Substitutions in a minibinder against the phosphocarrier protein HPr

Target, HPr from Pseudomonadota: MIKKKLTITNQLGLHARASMKLHDLANRFESRVNIQTSTTCIDAKDILEIMSLAASKGSDITLTCDGPDEKSAINDISRLIENKFDEE

Starting binder, 91 residues: NILAEAKREEVIEDLVKLAVLIARQLLKRKVTEEEARRHGRFKVVELPEEIIVLIRFKPEDDGLEIEIVARVDKDGDPLQTIVKVRRLDSQ

This is the structural model for those sequences.
Amino acid sequence: MIKKKLTITNQLGLHARASMKLHDLANRFESRVNIQTSTTCIDAKDILEIMSLAASKGSDITLTCDGPDEKSAINDISRLIENKFDEE
Amino acid sequence: NILAEAKREEVIEDLVKLAVLIARQLLKRKVTEEEARRHGRFKVVELPEEIIVLIRFKPEDDGLEIEIVARVDKDGDPLQTIVKVRRLDSQ
């Protein structure tokens, strides 16, 4: 299990397109992928849970990847987020 | 203006894709953007400082209704997106 703290930095945050990119990438890994805020923990493989999170620019999150490919999962997913979901 | 109109079209496209993805997840079958555009109902409401974009999609033969409402500023950037899912065969 690997955890990484990240901040949402893209202007629009986890809006529909960014949420779909996150969902698609998370589903490519066998590991469990969770995103946690101070109040909520969601499964990044579930598009409805991602949308319910509605994280805005400036939100601090903890990414957790747990499974056989957890190192690849944490690296690729954190890169997507740090690269502002390839939108900026 | 023309840039805001282009961004509104991008938002509509994103909402169609989101509706498809939700439907695929809940129905465990291939749902296409063409199906969502054909069977979806769309509404755009222009207000002084924002635009509301709505899609209501009922996938064929399913007892499922997906409603997505996006509030969008005049530049076409999303302000809020609300997803409501209803199963008509629940009970």
């Amino acid at each position: 299990m690997i955890k990484k703290k990240l901040t949402i930095t893209n202007q629009l945050g986890l809006h529909a397109r960014a949420s779909m990119k996150l969902h698609d990438l998370a589903n490519r890994f066998e590991s469990r992928v969770n995103i946690q805020t101070s109040t909520t923990c969601i499964d990044a493989k579930d598009i409805l849970e991602i949308m319910s999170l509605a994280a805005s620019k400036g939100s601090d999150i903890t990414l957790t990847c747990d499974g056989p490919d957890e190192k690849s999962a944490i690296n690729d997913i954190s890169r997507l987020i740090e690269n502002k979901f390839d939108e900026e | 203006n023309i840039l805001a109109e282009a961004k509104r079209e991008e938002v509509i496209e994103d909402l169609v894709k989101l509706a498809v993805l939700i439907a695929r997840q809940l129905l465990k079958r291939k749902v296409t953007e063409e199906e969502a555009r054909r069977h979806g109902r769309f509404k755009v409401v222009e207000l002084p400082e924002e635009i509301i974009v709505l899609i209501r999609f009922k996938p064929e033969d399913d007892g499922l209704e997906i409603e997505i409402v996006a509030r969008v500023d005049k530049d076409g950037d999303p302000l809020q997106t609300i997803v409501k899912v209803r199963r008509l065969d629940s009970q």

The site on HPr is a largely hydrophobic patch formed by the helical residues M20, I47, L48 and M51. Around it lie R17 and H23, also in helices, and the loop residues L12, H15 and D46. The binder lays its first helix across the patch, with further contacts from a loop and its fourth strand. All structures and binding effects here come from computation, and none has been measured. Each candidate is made from the baseline, the best design so far, and compared with it.

1. I12K replaces a hydrophobic residue in the binder's first helix that has no steady contact with HPr. When it is applied, binding is predicted to strengthen, and the candidate becomes the baseline. K12 makes no steady contact either, so the interface does not explain the gain. Lysine may suit this part of the helix better, as it favors helices and is comfortable in water.

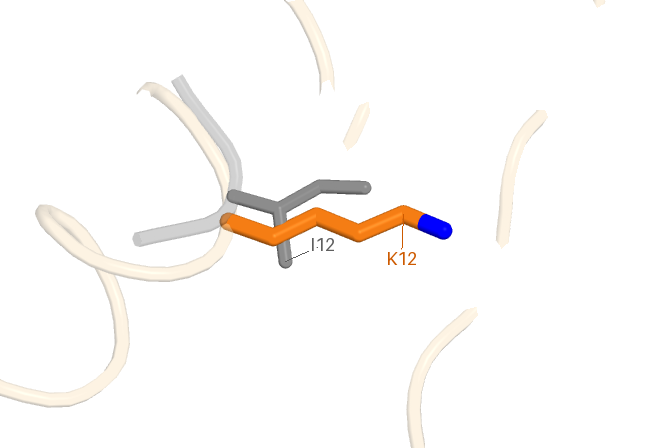
Binder substitution I12K, with the old side chain gray and the new one orange; target residues, blue in these close-ups, are too distant to be drawn here. Dashes in these pictures mark polar contacts in a single prediction; the discussion ignores those that don't recur across predictions.

2. E10K/L18F changes two residues of the same helix. E10 forms a salt bridge with target R17, and L18 rests against target M20, I47 and M51. For this pair, the model expects binding to fall sharply, and the baseline stands. The candidate has no reliable bound arrangement from which to read contacts. Lysine could repel R17 and phenylalanine could crowd the patch, but the two effects cannot be separated.

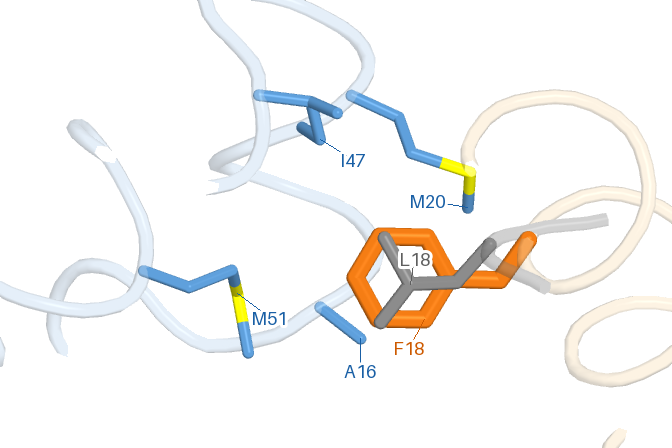
Binder substitution L18F with target A16, M20, I47 and M51.

3. D14R/K17L also falls in the first helix, where D14 pairs with the charge of target R17 and touches M20, and binder K17 lies against M20. When it is introduced into the baseline, predicted binding is greatly weakened, and neither change is kept. The model cannot place this binder with confidence. Swapping an acid for arginine beside R17 plausibly turns attraction into repulsion, though K17L may contribute.

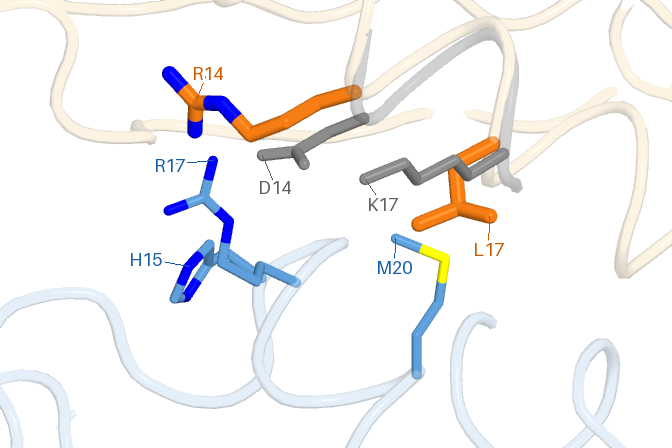
Binder substitutions D14R/K17L, laid onto the baseline's pose, with target H15, R17 and M20.

4. K17S/L18I/P78T alters binder K17, which touches target M20; L18, which meets M20, I47 and M51; and the loop residue P78, which leans on L12. I'd call this combination a heavy loser for predicted binding, and it is dropped. S17 and I18 keep the same partners, while T78 only grazes L12. Serine and isoleucine favor helices less than the residues they replace, and losing proline may loosen the loop. Any of these could matter more than the modest change in contacts suggests.

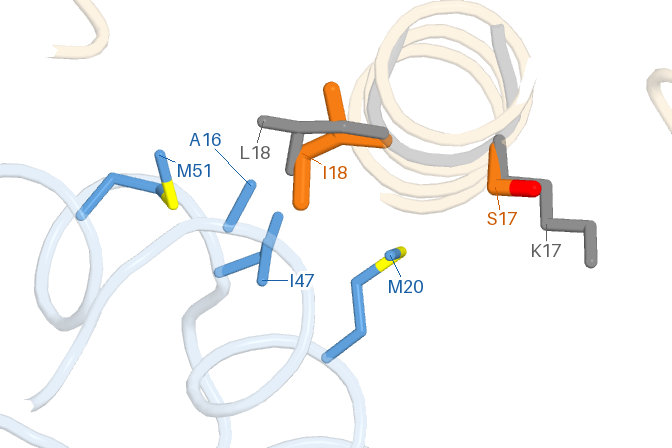
Binder substitutions K17S/L18I with target A16, M20, I47 and M51.

5. L47F enlarges a residue in the binder's first strand that has no lasting contact with the target. Within the binder, this change does not appreciably alter predicted affinity, and the baseline keeps leucine. F47 also stays off the interface, so the position seems to accept a ring without gaining from it.

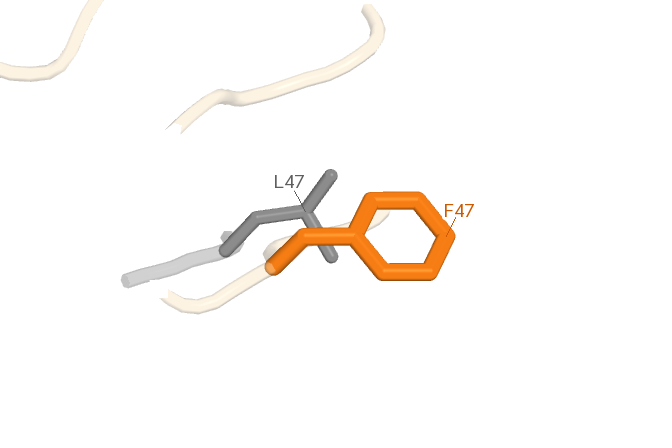
Binder substitution L47F, with no target residue near enough to draw.

6. Q25I replaces a glutamine in the binder's first helix that lies against target D46 and hydrogen-bonds to both D46 and the backbone of I47. After this substitution, predicted affinity is much lower, so Q25 stays. No dependable pose emerges. An isoleucine side chain cannot form hydrogen bonds, and it probably leaves these polar target groups without a partner.

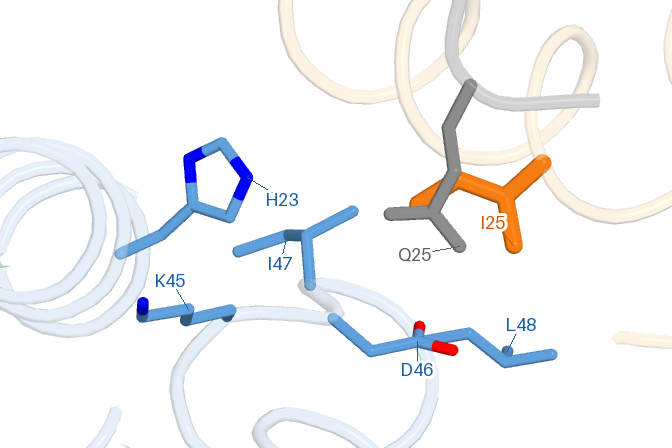
Binder substitution Q25I with target H23, K45, D46, I47 and L48.

7. Q25K puts a positive charge in place of the same glutamine, which bonds to target D46 and the I47 backbone. When it is applied, modelled binding weakens greatly, and the candidate is set aside. K25 lies against D46 and forms a salt bridge with it, but the backbone hydrogen bond is gone. Glutamine's amide can both donate and accept hydrogen bonds, whereas lysine only donates. Together with Q25I, this suggests that the site needs the amide's particular bonding pattern, for which a charge pair is a poor substitute.

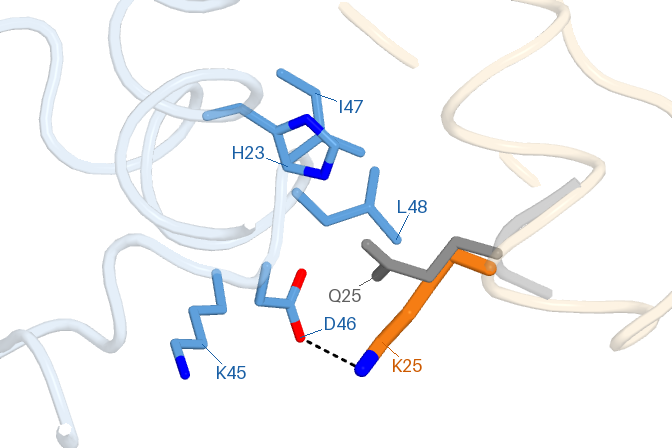
Binder substitution Q25K with target H23, K45, D46, I47 and L48.

8. D77R/T81H changes the binder's loop and fourth strand. In the baseline, D77 only brushes target L12, and T81 sits against M51. For this pair, the model expects binding to fall steeply, and the baseline is unchanged. Yet R77 settles against L12, and H81 reaches A16 as well as M51, so the added contacts do not account for the result. Histidine may be too bulky here, or arginine may be unwelcome on a target face that already carries R17. Neither is tested alone.

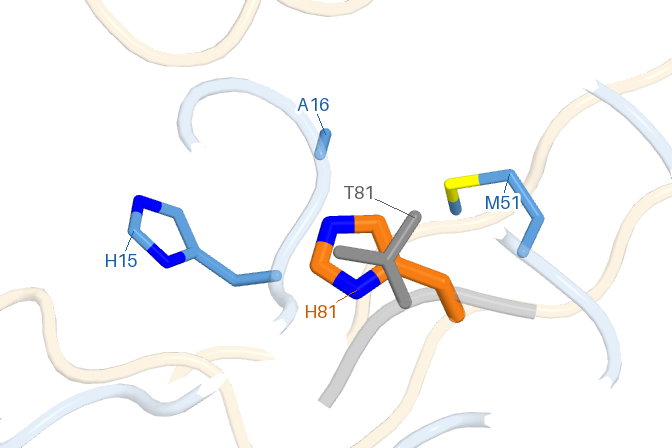
Binder substitution T81H with target H15, A16 and M51.

9. L21Y changes a leucine in the binder's first helix that nestles among target M20, H23 and I47. When it is introduced into the baseline, predicted binding is severely weakened, and leucine is retained. The model finds no convincing way to seat the candidate. A likely reason is that the space fits leucine closely and cannot take a long, rigid ring with a polar tip.

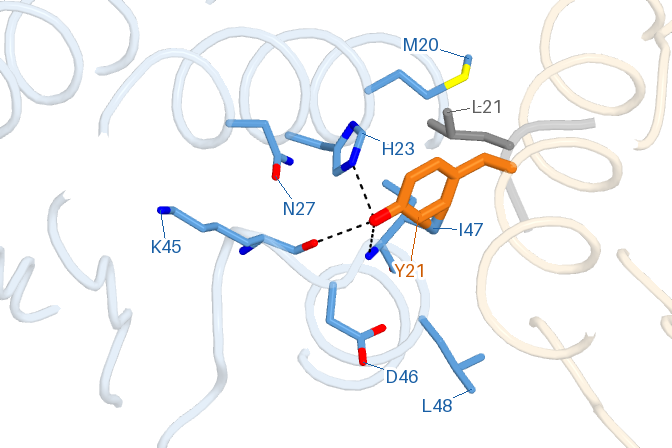
Binder substitution L21Y with nearby target residues, including M20, H23 and I47.

10. E10I/K17Y/Q25L makes the binder's first helix more hydrophobic. E10 pairs with target R17, binder K17 touches M20, and Q25 bonds to D46 and the I47 backbone. I'd call it a loser for predicted binding by a wide margin, and it is not carried forward. Its placement on HPr is too uncertain to assign contacts. Losing the glutamine could be enough, given the other substitutions at 25, but the salt-bridging acid is removed too and tyrosine's effect is unknown.

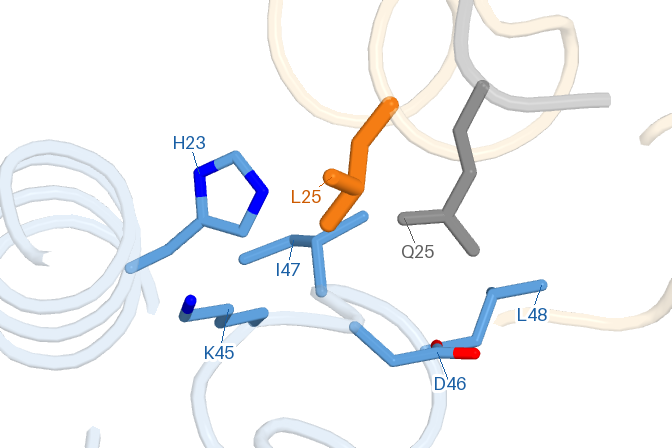
Binder substitution Q25L, laid onto the baseline's pose, with target H23, K45, D46, I47 and L48.

11. K17Q removes the charge from the binder lysine that lies along target M20. Within the binder, this change leaves predicted affinity about where it was, and the baseline keeps K17. Q17 still touches M20. The contact probably relies on the side chain's carbon stem, with the charge mattering little. The serine, leucine and tyrosine tried here all came with other changes, so their own effects remain open.

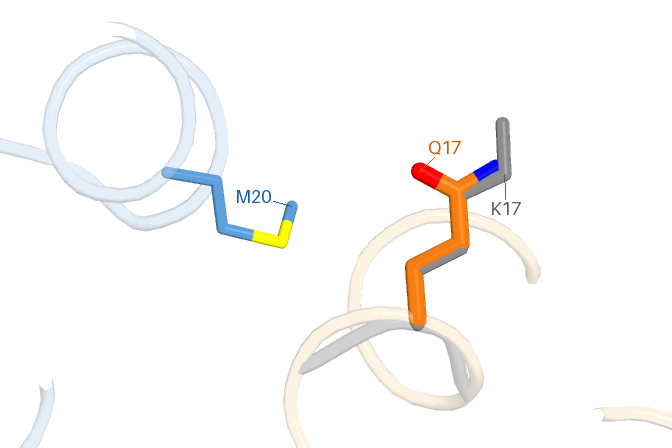
Binder substitution K17Q with target M20.

12. D61I/D77N/P78V changes three binder loop residues. D61 has no steady target contact, D77 grazes target L12, and P78 rests on L12. After these substitutions, predicted affinity is lower, and the candidate is dropped. I61 stays off the interface, N77 now lies against L12, and V78 hardly reaches it. As with T78, replacing proline coincides with a thinner contact. Its ring may hold the loop in shape, though no candidate isolates that effect.

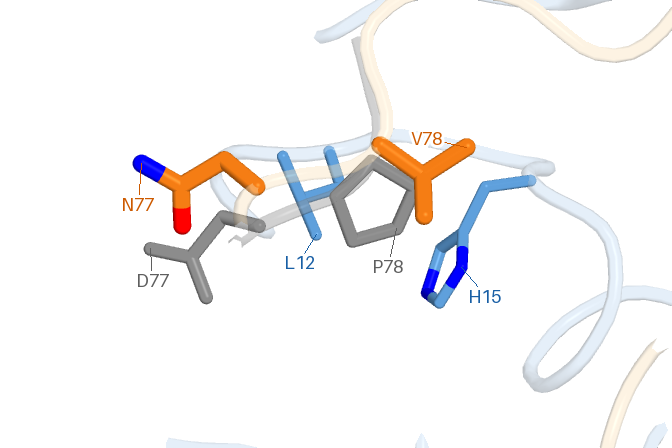
Binder substitutions D77N/P78V with target L12 and H15.

13. F42L/D61E changes a residue in the binder's first strand and another in a loop, neither in steady contact with HPr. When the pair is applied, binding is predicted to strengthen, and both join I12K in the baseline. L42 and E61 also remain off the interface, so direct contacts offer no explanation. The benefit may come through the binder's own fold, and it cannot be assigned to either change.

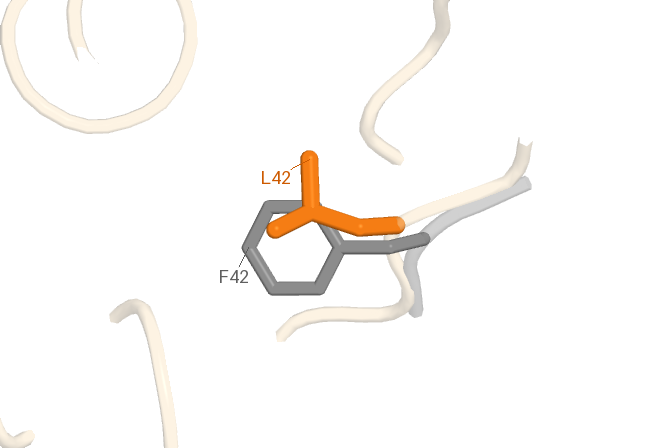
Binder substitution F42L, with no target residue near enough to draw.

14. D14I replaces the binder aspartate that forms a salt bridge with target R17 and lies against both R17 and M20. For this substitution, the model expects binding to fall sharply, so D14 stays. I14 still touches R17, but the salt bridge and the M20 contact disappear. Farther away, binder V83 in the fourth strand loses its baseline contact with target M51. Along with the D14R candidate, this suggests that a negative charge at 14 helps hold the whole binder in position.

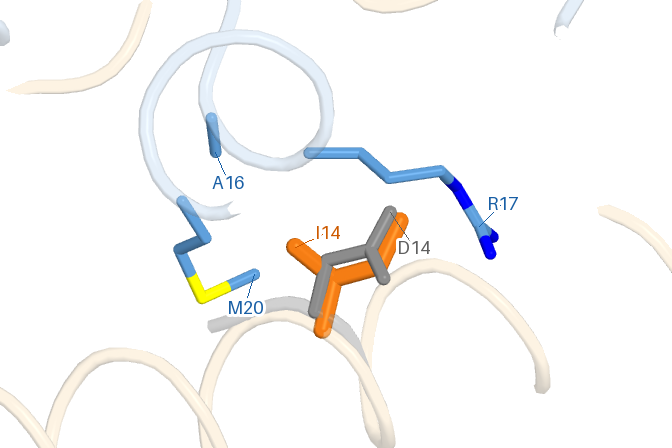
Binder substitution D14I with target A16, R17 and M20.

15. L18F/L21I changes the binder's central leucines. In the current baseline, L18 meets target M20, I47 and M51, and L21 meets M20 and H23. When the pair is introduced, predicted binding is greatly weakened, and both leucines stay. F18 adds a contact with A16 and I21 adds one with I47, but binder L26 loses target L48 and V83 loses M51. The new shapes may tilt the binder, trading contacts at the edge for those at the center. Both candidates containing F18 fare poorly, though each also carries another change.

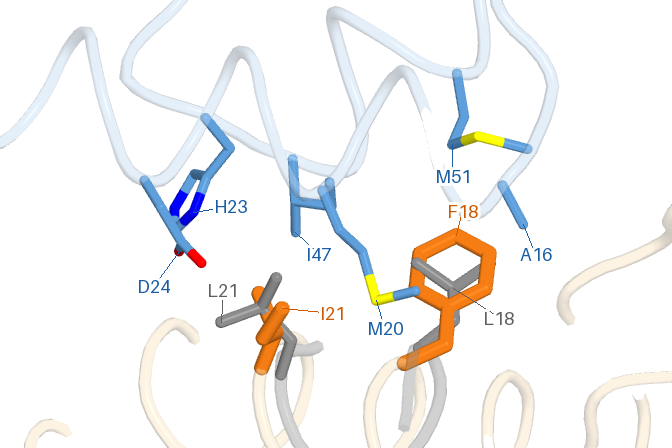
Binder substitutions L18F/L21I with nearby target residues, including A16, M20, H23, I47 and M51.

16. I2L/V53I/K58P changes the binder's first helix, second strand and a loop, at positions without steady target contact. After these substitutions, predicted affinity is higher, and the candidate becomes the baseline. None of the new residues steadily touches HPr, but binder V85 in the fourth strand gains a contact with target L48. Adjusted internal packing or a stiffer loop might bring that strand closer, although the credit belongs to the group.

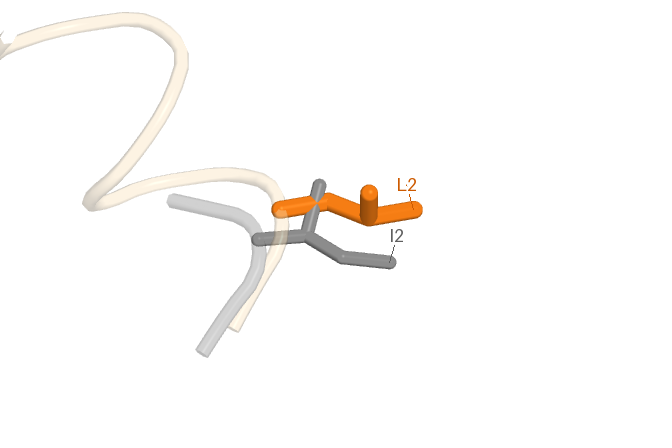
Binder substitution I2L, with no target residue near enough to draw.

The best design overall is candidate 16, which carries I2L/I12K/F42L/V53I/K58P/D61E. Its predicted binding is far better than that of the starting binder, and its interface is modelled with confidence.

Final binder: NLLAEAKREEVKEDLVKLAVLIARQLLKRKVTEEEARRHGRLKVVELPEEIIILIRFPPEEDGLEIEIVARVDKDGDPLQTIVKVRRLDSQ

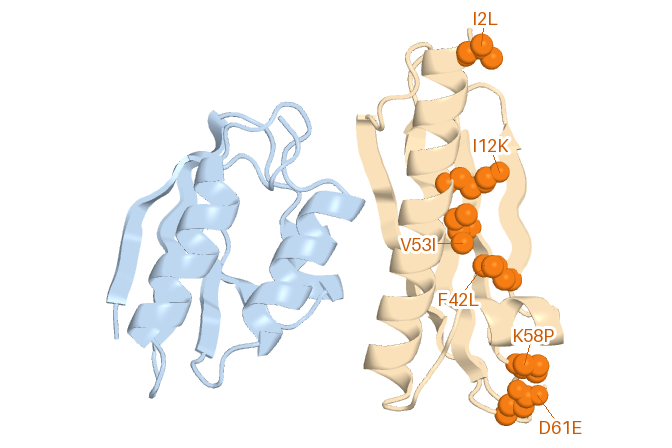
The final complex, with the target pale blue, the binder pale orange and the side chains that differ from the start shown as orange spheres.

Against HPr, the predictions favor an aliphatic center held between specific polar contacts. Binder L18 and L21 cover target M20, I47 and M51, with L21 also reaching H23. Binder I22, L26 and V85 meet L48, while T81 and V83 meet M51. On one side, target R17 is paired with acids at binder 10 and 14, and the evidence is firmest for D14. On the other, binder 25 favors a glutamine that bonds to D46 and the I47 backbone. Binder 17 accepts lysine or glutamine against M20, and P78 is worth keeping against L12 and H15, though it is never changed alone.

The predictions argue against removing those acids, putting a hydrophobic residue or lysine at 25, or placing tyrosine at 21. More tentatively, they disfavor reshaping L18 or enlarging T81. An added contact is not in itself a sign of better predicted binding. Every gain here comes from substitutions off the interface, so the favored approach is to preserve the contacting side chains and refine the fold that presents them.